# Designing a Minibinder for Ribosomal Protein bS20

The target was small ribosomal subunit protein bS20 from Alphaproteobacteria.

Target sequence: MANIASAKKRIRSSNKRTAINKNRISAMRTYVKNVEEAISKGKKKEAVEALRLSESHMMVSASKGKANKKAMSRKVSRLNKRIKEIKN

Starting binder: SLEDYIELMYALVILFARFAAASDDPDEIKEMFEYISELLDDHYNEEMEKEKDDEEKAKRIKSTYIESAESLTEIYIMEISAQ

Computed backbone of the complex, before any changes:
């Protein structure tokens, strides 16, 4: 009885964390769809703004103390430069 | 258009980079990595089907996919190593 209650408690905790992760993932899928739509409609300024809003929201929720912040910033900057250099 | 495809591929990698940098849960990062990887594959296949008869565009579609997929994987490995 006590062992079963403890197992049920652990299962409930895991389900709560999974639900929170689903909310972040669902929000991100929405950001992705918004960027896809903006680009396909040729609304480059709206696509850039959607990327900027996703960054602002993610920075508010961001993990603290990650060692790779500078390396990540450089990679993101390089990719943004590639987008700006699109010429055809 | 090819320009739209290229912009989208790099934008998807940027979105993943920001999501992973903001996460402290490697399972969440893995799920998003798989999702974005699938989108890269889908957009590559769609764009290649449109442009396969244009050799120069097909080369550009493939090189963009390779760069995007490599960048996505590098970011993923970097972020899970930091966990």
């Amino acid at each position: 009885m006590a062992n079963i209650a403890s197992a049920k408690k652990r299962i409930r905790s895991s389900n709560k964390r999974t639900a929170i992760n689903k909310n972040r993932i669902s929000a991100m899928r929405t950001y992705v769809k918004n960027v896809e739509e903006a680009i396909s409609k040729g609304k480059k300024k709206e696509a850039v703004e959607a990327l900027r809003l996703s960054e602002s929201h993610m920075m508010v929720s961001a993990s603290k103390g990650k060692a790779n912040k500078k390396a990540m910033s450089r990679k993101v900057s390089r990719l943004n430069k590639r987008i700006k250099e699109i010429k055809n | 258009s090819l320009e739209d495809y290229i912009e989208l591929m790099y934008a998807l990698v940027i979105l993943f980079a920001r999501f992973a940098a903001a996460s402290d849960d490697p399972d969440e990062i893995k799920e998003m990595f798989e999702y974005i990887s699938e989108l890269l594959d889908d957009h590559y296949n769609e764009e290649m089907e449109k442009e396969k008869d244009d050799e120069e565009k097909a080369k550009r579609i493939k090189s963009t996919y390779i760069e995007s997929a490599e960048s996505l994987t590098e970011i993923y490995i970097m972020e899970i190593s930091a966990q």

Every structure and outcome here came from prediction, not from laboratory measurement.

## The second and third helices and their neighbours

The Glu28Tyr, Arg60Phe and Met78Arg variant was predicted to bind far worse than the starting design, which remained the template (the best design so far). The binder's Glu28 had formed a salt bridge with target Arg24, Met78 had rested against target Met72 and Lys75, and position 60 had lacked a steady partner. Removing an acid and placing arginine near a lysine may have hurt, but no reliable complex emerged to test this.

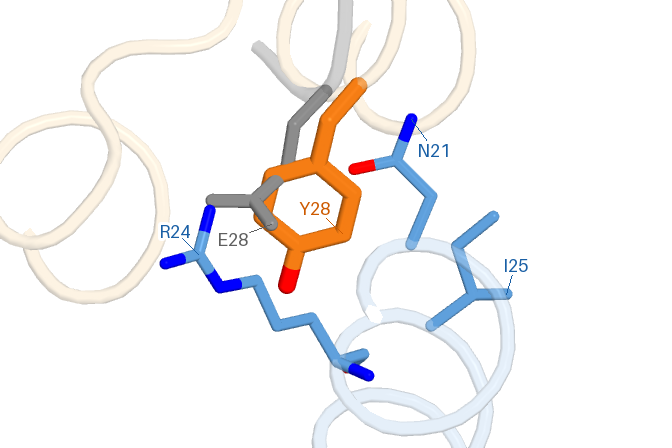
Glu28Tyr near target Asn21, Arg24 and Ile25, with the old side chain gray, the new one orange and target residues blue. Dashes in these pictures mark polar contacts in a single prediction; the description keeps to bonds found in a majority of the models.

In terms of predicted binding, Ala17Tyr with Ser23Glu and Met32Tyr was a step backward. The binder's Ala17 had touched target Met72, Met32 had lain against target Ile25 and Met28, and Ser23 had only grazed the surface. The tyrosines may have been too bulky, though the variant's placement was too uncertain to tell.

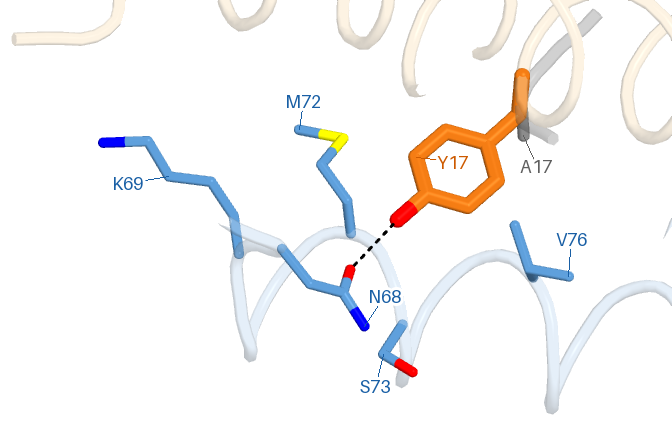
Ala17Tyr near target Lys69, Met72 and Val76.

The Ala20Met and Leu39Met variant showed poorer predicted binding. The new methionines reached target Met72 and Val32 respectively, while the binder's Met78 and Tyr35 lost those same partners. They seemingly displaced contacts more than they added them.

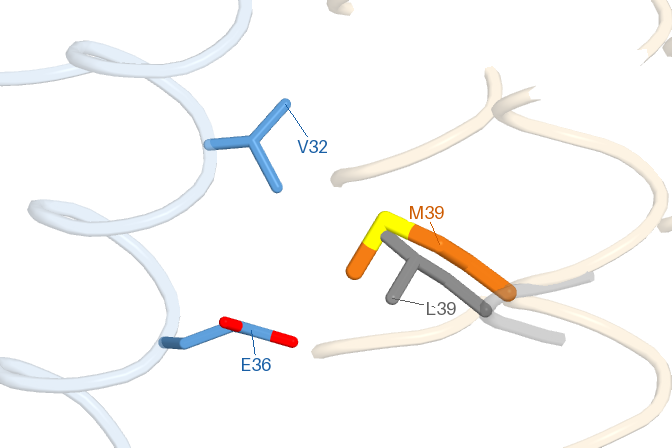
Leu39Met beside target Val32 and Glu36.

## The first helix and the residues around it

With Glu7Met, the binder outperformed the template in prediction, and this variant replaced it. The glutamate had sat against target Ile39 and Ile83; methionine kept both and also reached Lys44. A nonpolar chain probably suited these isoleucines better than a carboxylate, which is costly to strip of water.

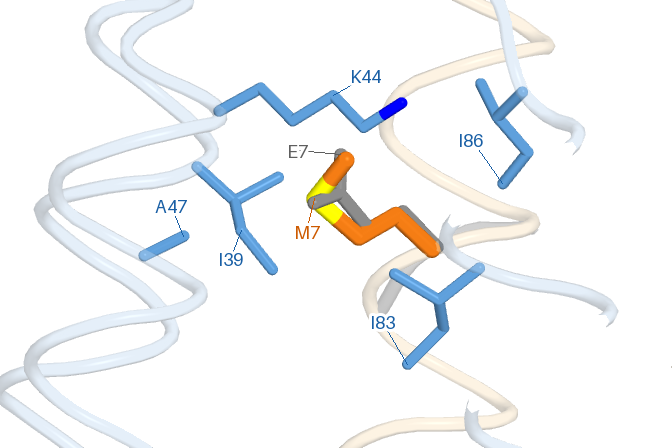
Glu7Met among target Ile39, Lys44, Ile83 and Ile86.

The variant combining Arg18Gln and Ala22Gly was predicted to bind far better and became the template. The binder's Arg18 had formed a salt bridge with target Glu55. Gln18 instead hydrogen-bonded to target Ser54 and the backbone of Leu51 and Glu55, and touched Met59. Where alanine had made only glancing contact, Gly22 made a backbone hydrogen bond to target Ser61. Smaller residues may have let the helix seat more closely, but their contributions could not be separated.

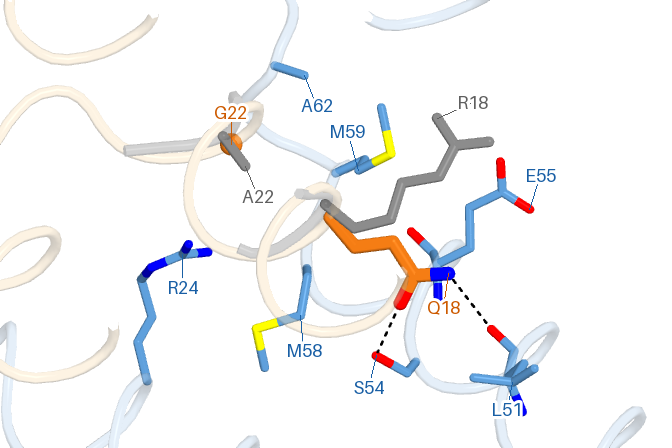
Arg18Gln and Ala22Gly near target Leu51, Ser54, Glu55 and Met59.

For predicted binding, Leu15Ile with Leu39Asp was a large step backward. Ile15 kept leucine's partners, target Met28, Val32, Val35 and Leu51, so its contacts explained little. Asp39 brought a negative charge close to target Glu36, making repulsion a plausible cause, though isoleucine's different branching may also have mattered.

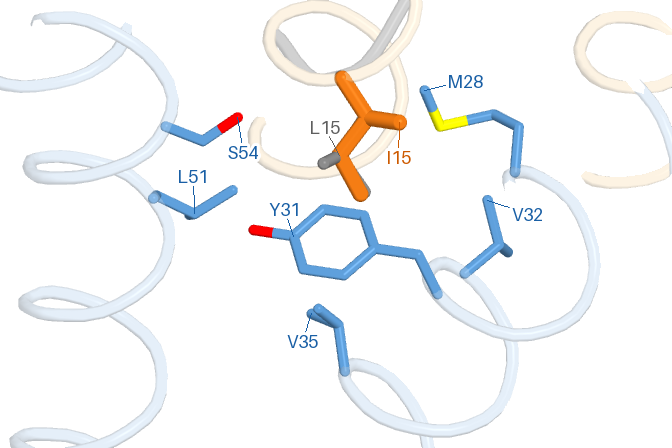
Leu15Ile among target Met28, Val32, Val35 and Leu51.

The Phe19Met and Leu39His variant showed much poorer predicted binding. The binder's Phe19 had covered target Arg24, Ile25, Met28 and Met58, with a backbone hydrogen bond to Arg24. Met19 kept only Met28 and shifted toward target Ala27, Tyr31 and His57. His39 gained a hydrogen bond to target Glu36, but Gln18 lost its bonds to the target backbone, suggesting that the helix had been unseated.

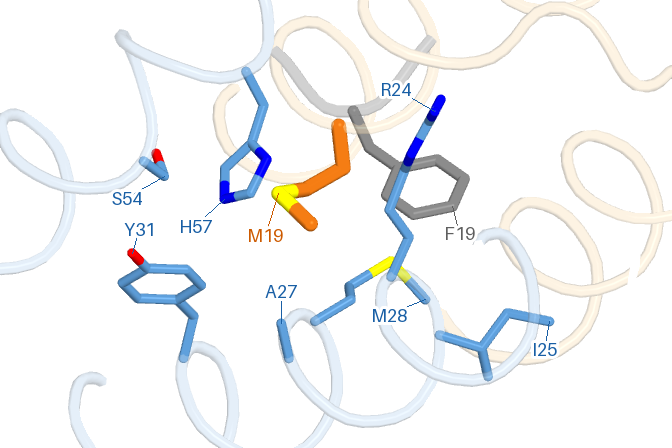
Phe19Met near target Arg24, Met28, Tyr31 and His57.

Carrying Tyr10Thr and Ile36Phe, the binder fell far short of the template in prediction. Thr10 still touched target Leu79 and Ile83 but lost tyrosine's contact and hydrogen bond with Arg82. Phe36 pressed against target Met28 and Val32, while the binder's Leu15 lost Met28. Either reduced coverage at position 10 or crowding from position 36 could have been responsible.

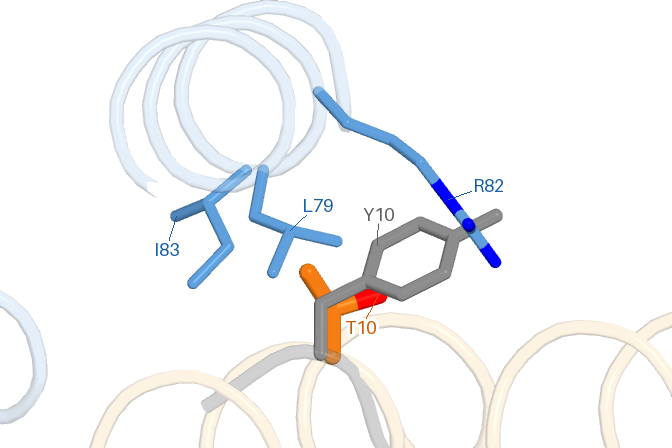
Tyr10Thr beside target Leu79, Arg82 and Ile83.

The Leu15Tyr, Ser23Tyr and Tyr35Gln variant was predicted to bind far worse and had no dependable docked arrangement. In the template, Leu15 had occupied a hydrophobic patch, Ser23 had made a backbone hydrogen bond to target Lys66, and Tyr35 had covered target Arg29 and Val32. Tyrosine may have overfilled the leucine's site, but blame could not be assigned.

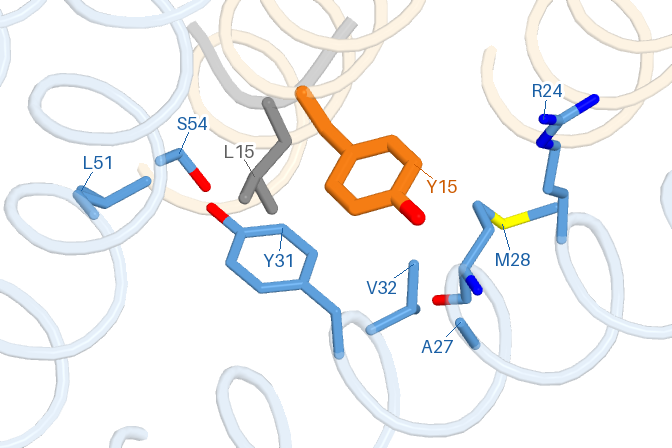
Leu15Tyr near target Met28, Tyr31, Val32 and Leu51.

## The flanks and the hydrophobic centre

In predicted binding, Glu28Ile with Tyr35Ala and Ile75Leu was a major setback. Ile28 touched target Asn21 and Ile25 but could not keep the salt bridge to Arg24. Ala35 largely gave up tyrosine's contacts with target Arg29 and Val32, whereas Leu75 preserved those with Met72 and Lys75. The losses on the second helix were the likelier causes.

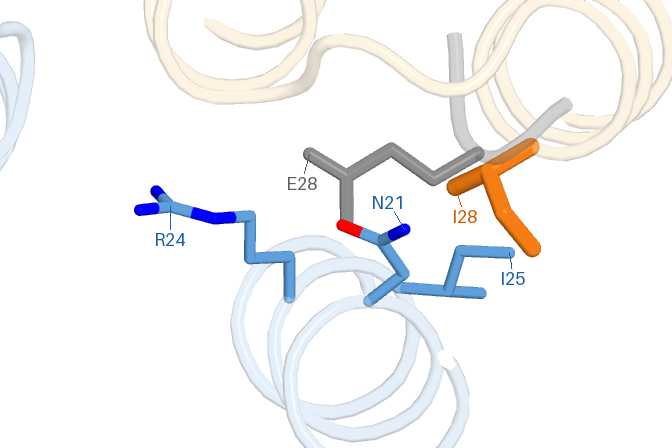
Glu28Ile beside target Asn21, Arg24 and Ile25.

The Glu79Gln variant showed essentially unchanged predicted binding and was not kept. Both side chains lay against target Met72, so the charge here appeared dispensable. The binder's Ser23 lost its hydrogen bond to target Lys66 without evident cost.

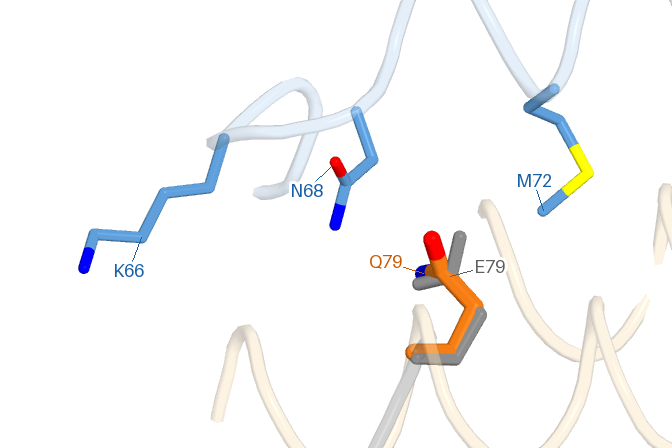
Glu79Gln near target Lys66, Asn68 and Met72.

With Ile14Tyr, the binder greatly underperformed the template in prediction. Tyrosine kept isoleucine's partners, target Leu79 and Asn80, added Leu51 and Val76, and hydrogen-bonded to Glu55. However, the binder's Tyr10 lost target Leu79, and Gln18 lost its bond to the Leu51 backbone and its packing against Ser54. The larger ring probably made its contacts at its neighbours' expense.

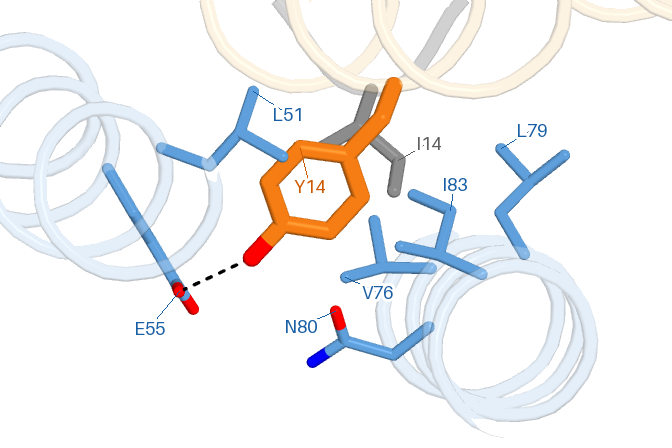
Ile14Tyr among target Leu51, Glu55, Val76, Leu79 and Asn80.

The Met7Ile, Leu39Phe and Glu79Gly variant was predicted to bind about as well as the template, which stayed in place. Ile7 retained target Ile39 and Lys44 and exchanged Ile83 for Ile86. Phe39 lay more fully against target Val32, Lys33 and Glu36, while Gly79 nearly abandoned Met72. Each substitution may have been tolerated, or gains and losses may have cancelled.

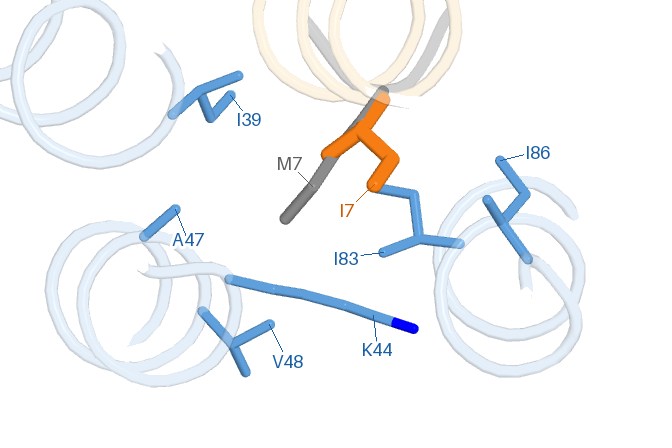
Met7Ile near target Ile39, Lys44, Ile83 and Ile86.

## The ends of the first helix and nearby sites

In terms of predicted binding, Glu3Asn with Asp4Gln and Ser71Asp was an improvement, and this variant became the template. Asn3 stayed against target Ile86, and Gln4 added a hydrogen bond to the backbone of target Ile39. Asp71 formed salt bridges with target Lys75 and Arg78, where serine had lacked a steady partner. Both additions plausibly helped, outweighing the lost links from Tyr10 to target Arg82 and from Asp25 to target Arg17.

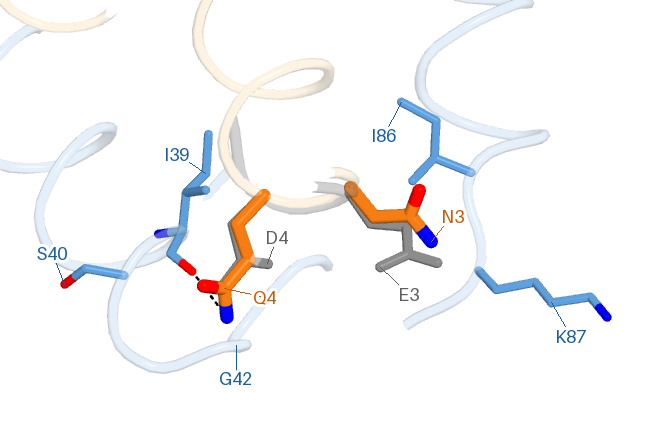
Asp4Gln and Glu3Asn near target Ile39, Ser40, Ile86 and Lys87.

The Gly22Ile variant showed poorer predicted binding. Glycine had only skimmed the target in this template, whereas isoleucine contacted target Met58, Met59 and Ala62 and made backbone hydrogen bonds with Ser63. Yet the binder's Phe19 lost target Met58 and its bond to Arg24, suggesting that bulk at position 22 disturbed the neighbouring helical turn.

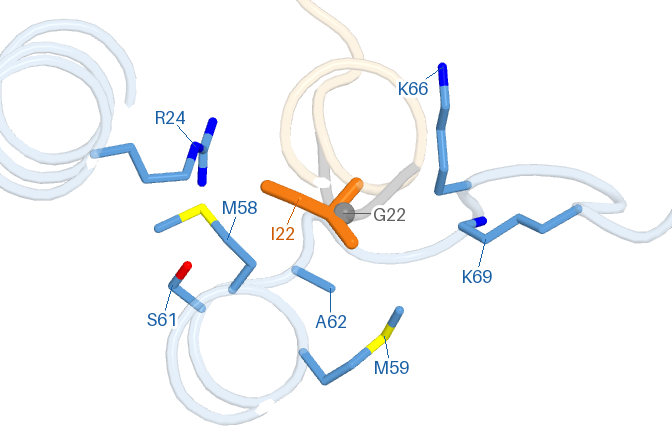
Gly22Ile near target Arg24, Met58, Met59 and Ala62.

With Ala11Trp, Phe19Trp and Ser23Gln, the binder was predicted to perform far below the template. Ala11 had touched only target Leu51; tryptophan also reached Val35, Ile39, Ala47, Val48 and Ile83. Trp19 lost target Arg24 and Ile25, and position 23 remained marginal. Because the binder's Met7 lost target Ile83 and Gln18 lost Ser54, the large rings may have wedged the helix out of place.

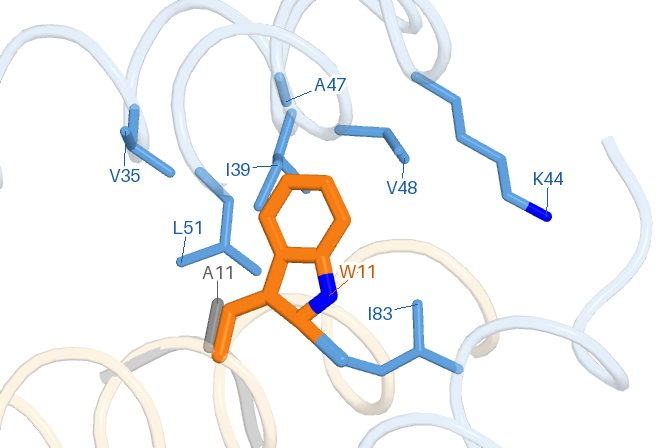
Ala11Trp among target Val35, Ile39, Leu51 and Ile83.

The Glu28Asp variant was predicted to bind about the same and was not adopted. The shorter acid lost the salt bridge to target Arg24 but touched Ile25 and hydrogen-bonded to Asn21, as the binder's Asp25 had done before. That particular bridge therefore seemed replaceable.

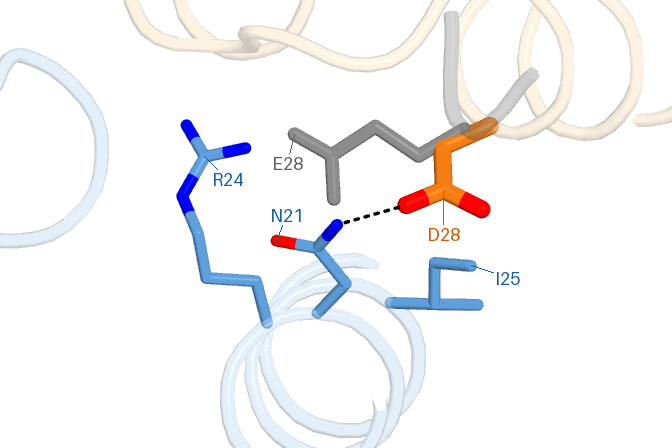
Glu28Asp beside target Asn21, Arg24 and Ile25.

## The whole interface

The best design carried Glu3Asn, Asp4Gln, Glu7Met, Arg18Gln, Ala22Gly and Ser71Asp. It was predicted to bind far better than the start, with a confidently modelled interface.

Final binder: SLNQYIMLMYALVILFAQFAAGSDDPDEIKEMFEYISELLDDHYNEEMEKEKDDEEKAKRIKSTYIESAEDLTEIYIMEISAQ

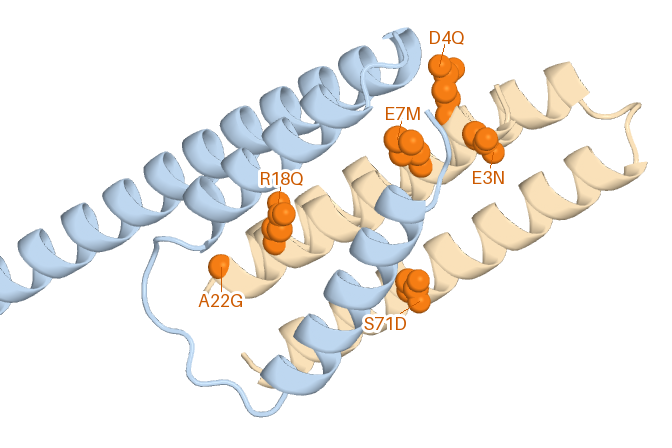
The final complex, with the target pale blue, the binder pale orange and side chains that differ from the start as orange spheres.

The predictions favored a closely fitted first helix. Binder position 7 suited a nonpolar chain near target Ile39 and Ile83, and position 14 did much better with isoleucine than tyrosine. Ala11 and Leu15 faced target Leu51, Tyr10 covered Leu79 and Arg82, and Phe19 covered Arg24 and Met28. Variants altering these four fared poorly, although each carried other substitutions. Glutamine at 18, bonding to target Ser54 and nearby backbone, was favored together with glycine at 22.

Around this core, the predictions favored Gln4 by the target's Ile39 backbone and Asp71 facing Lys75 and Arg78, tested together with Asn3. The second helix did best with an acid at 28 and tyrosine at 35, again judged from combined substitutions, while position 79 was permissive. The things to avoid were bulk at 14 and 22, probably also at 11 and 15, and probably an acid at 39 beside target Glu36. Extra contacts were a poor bargain when they displaced those already there.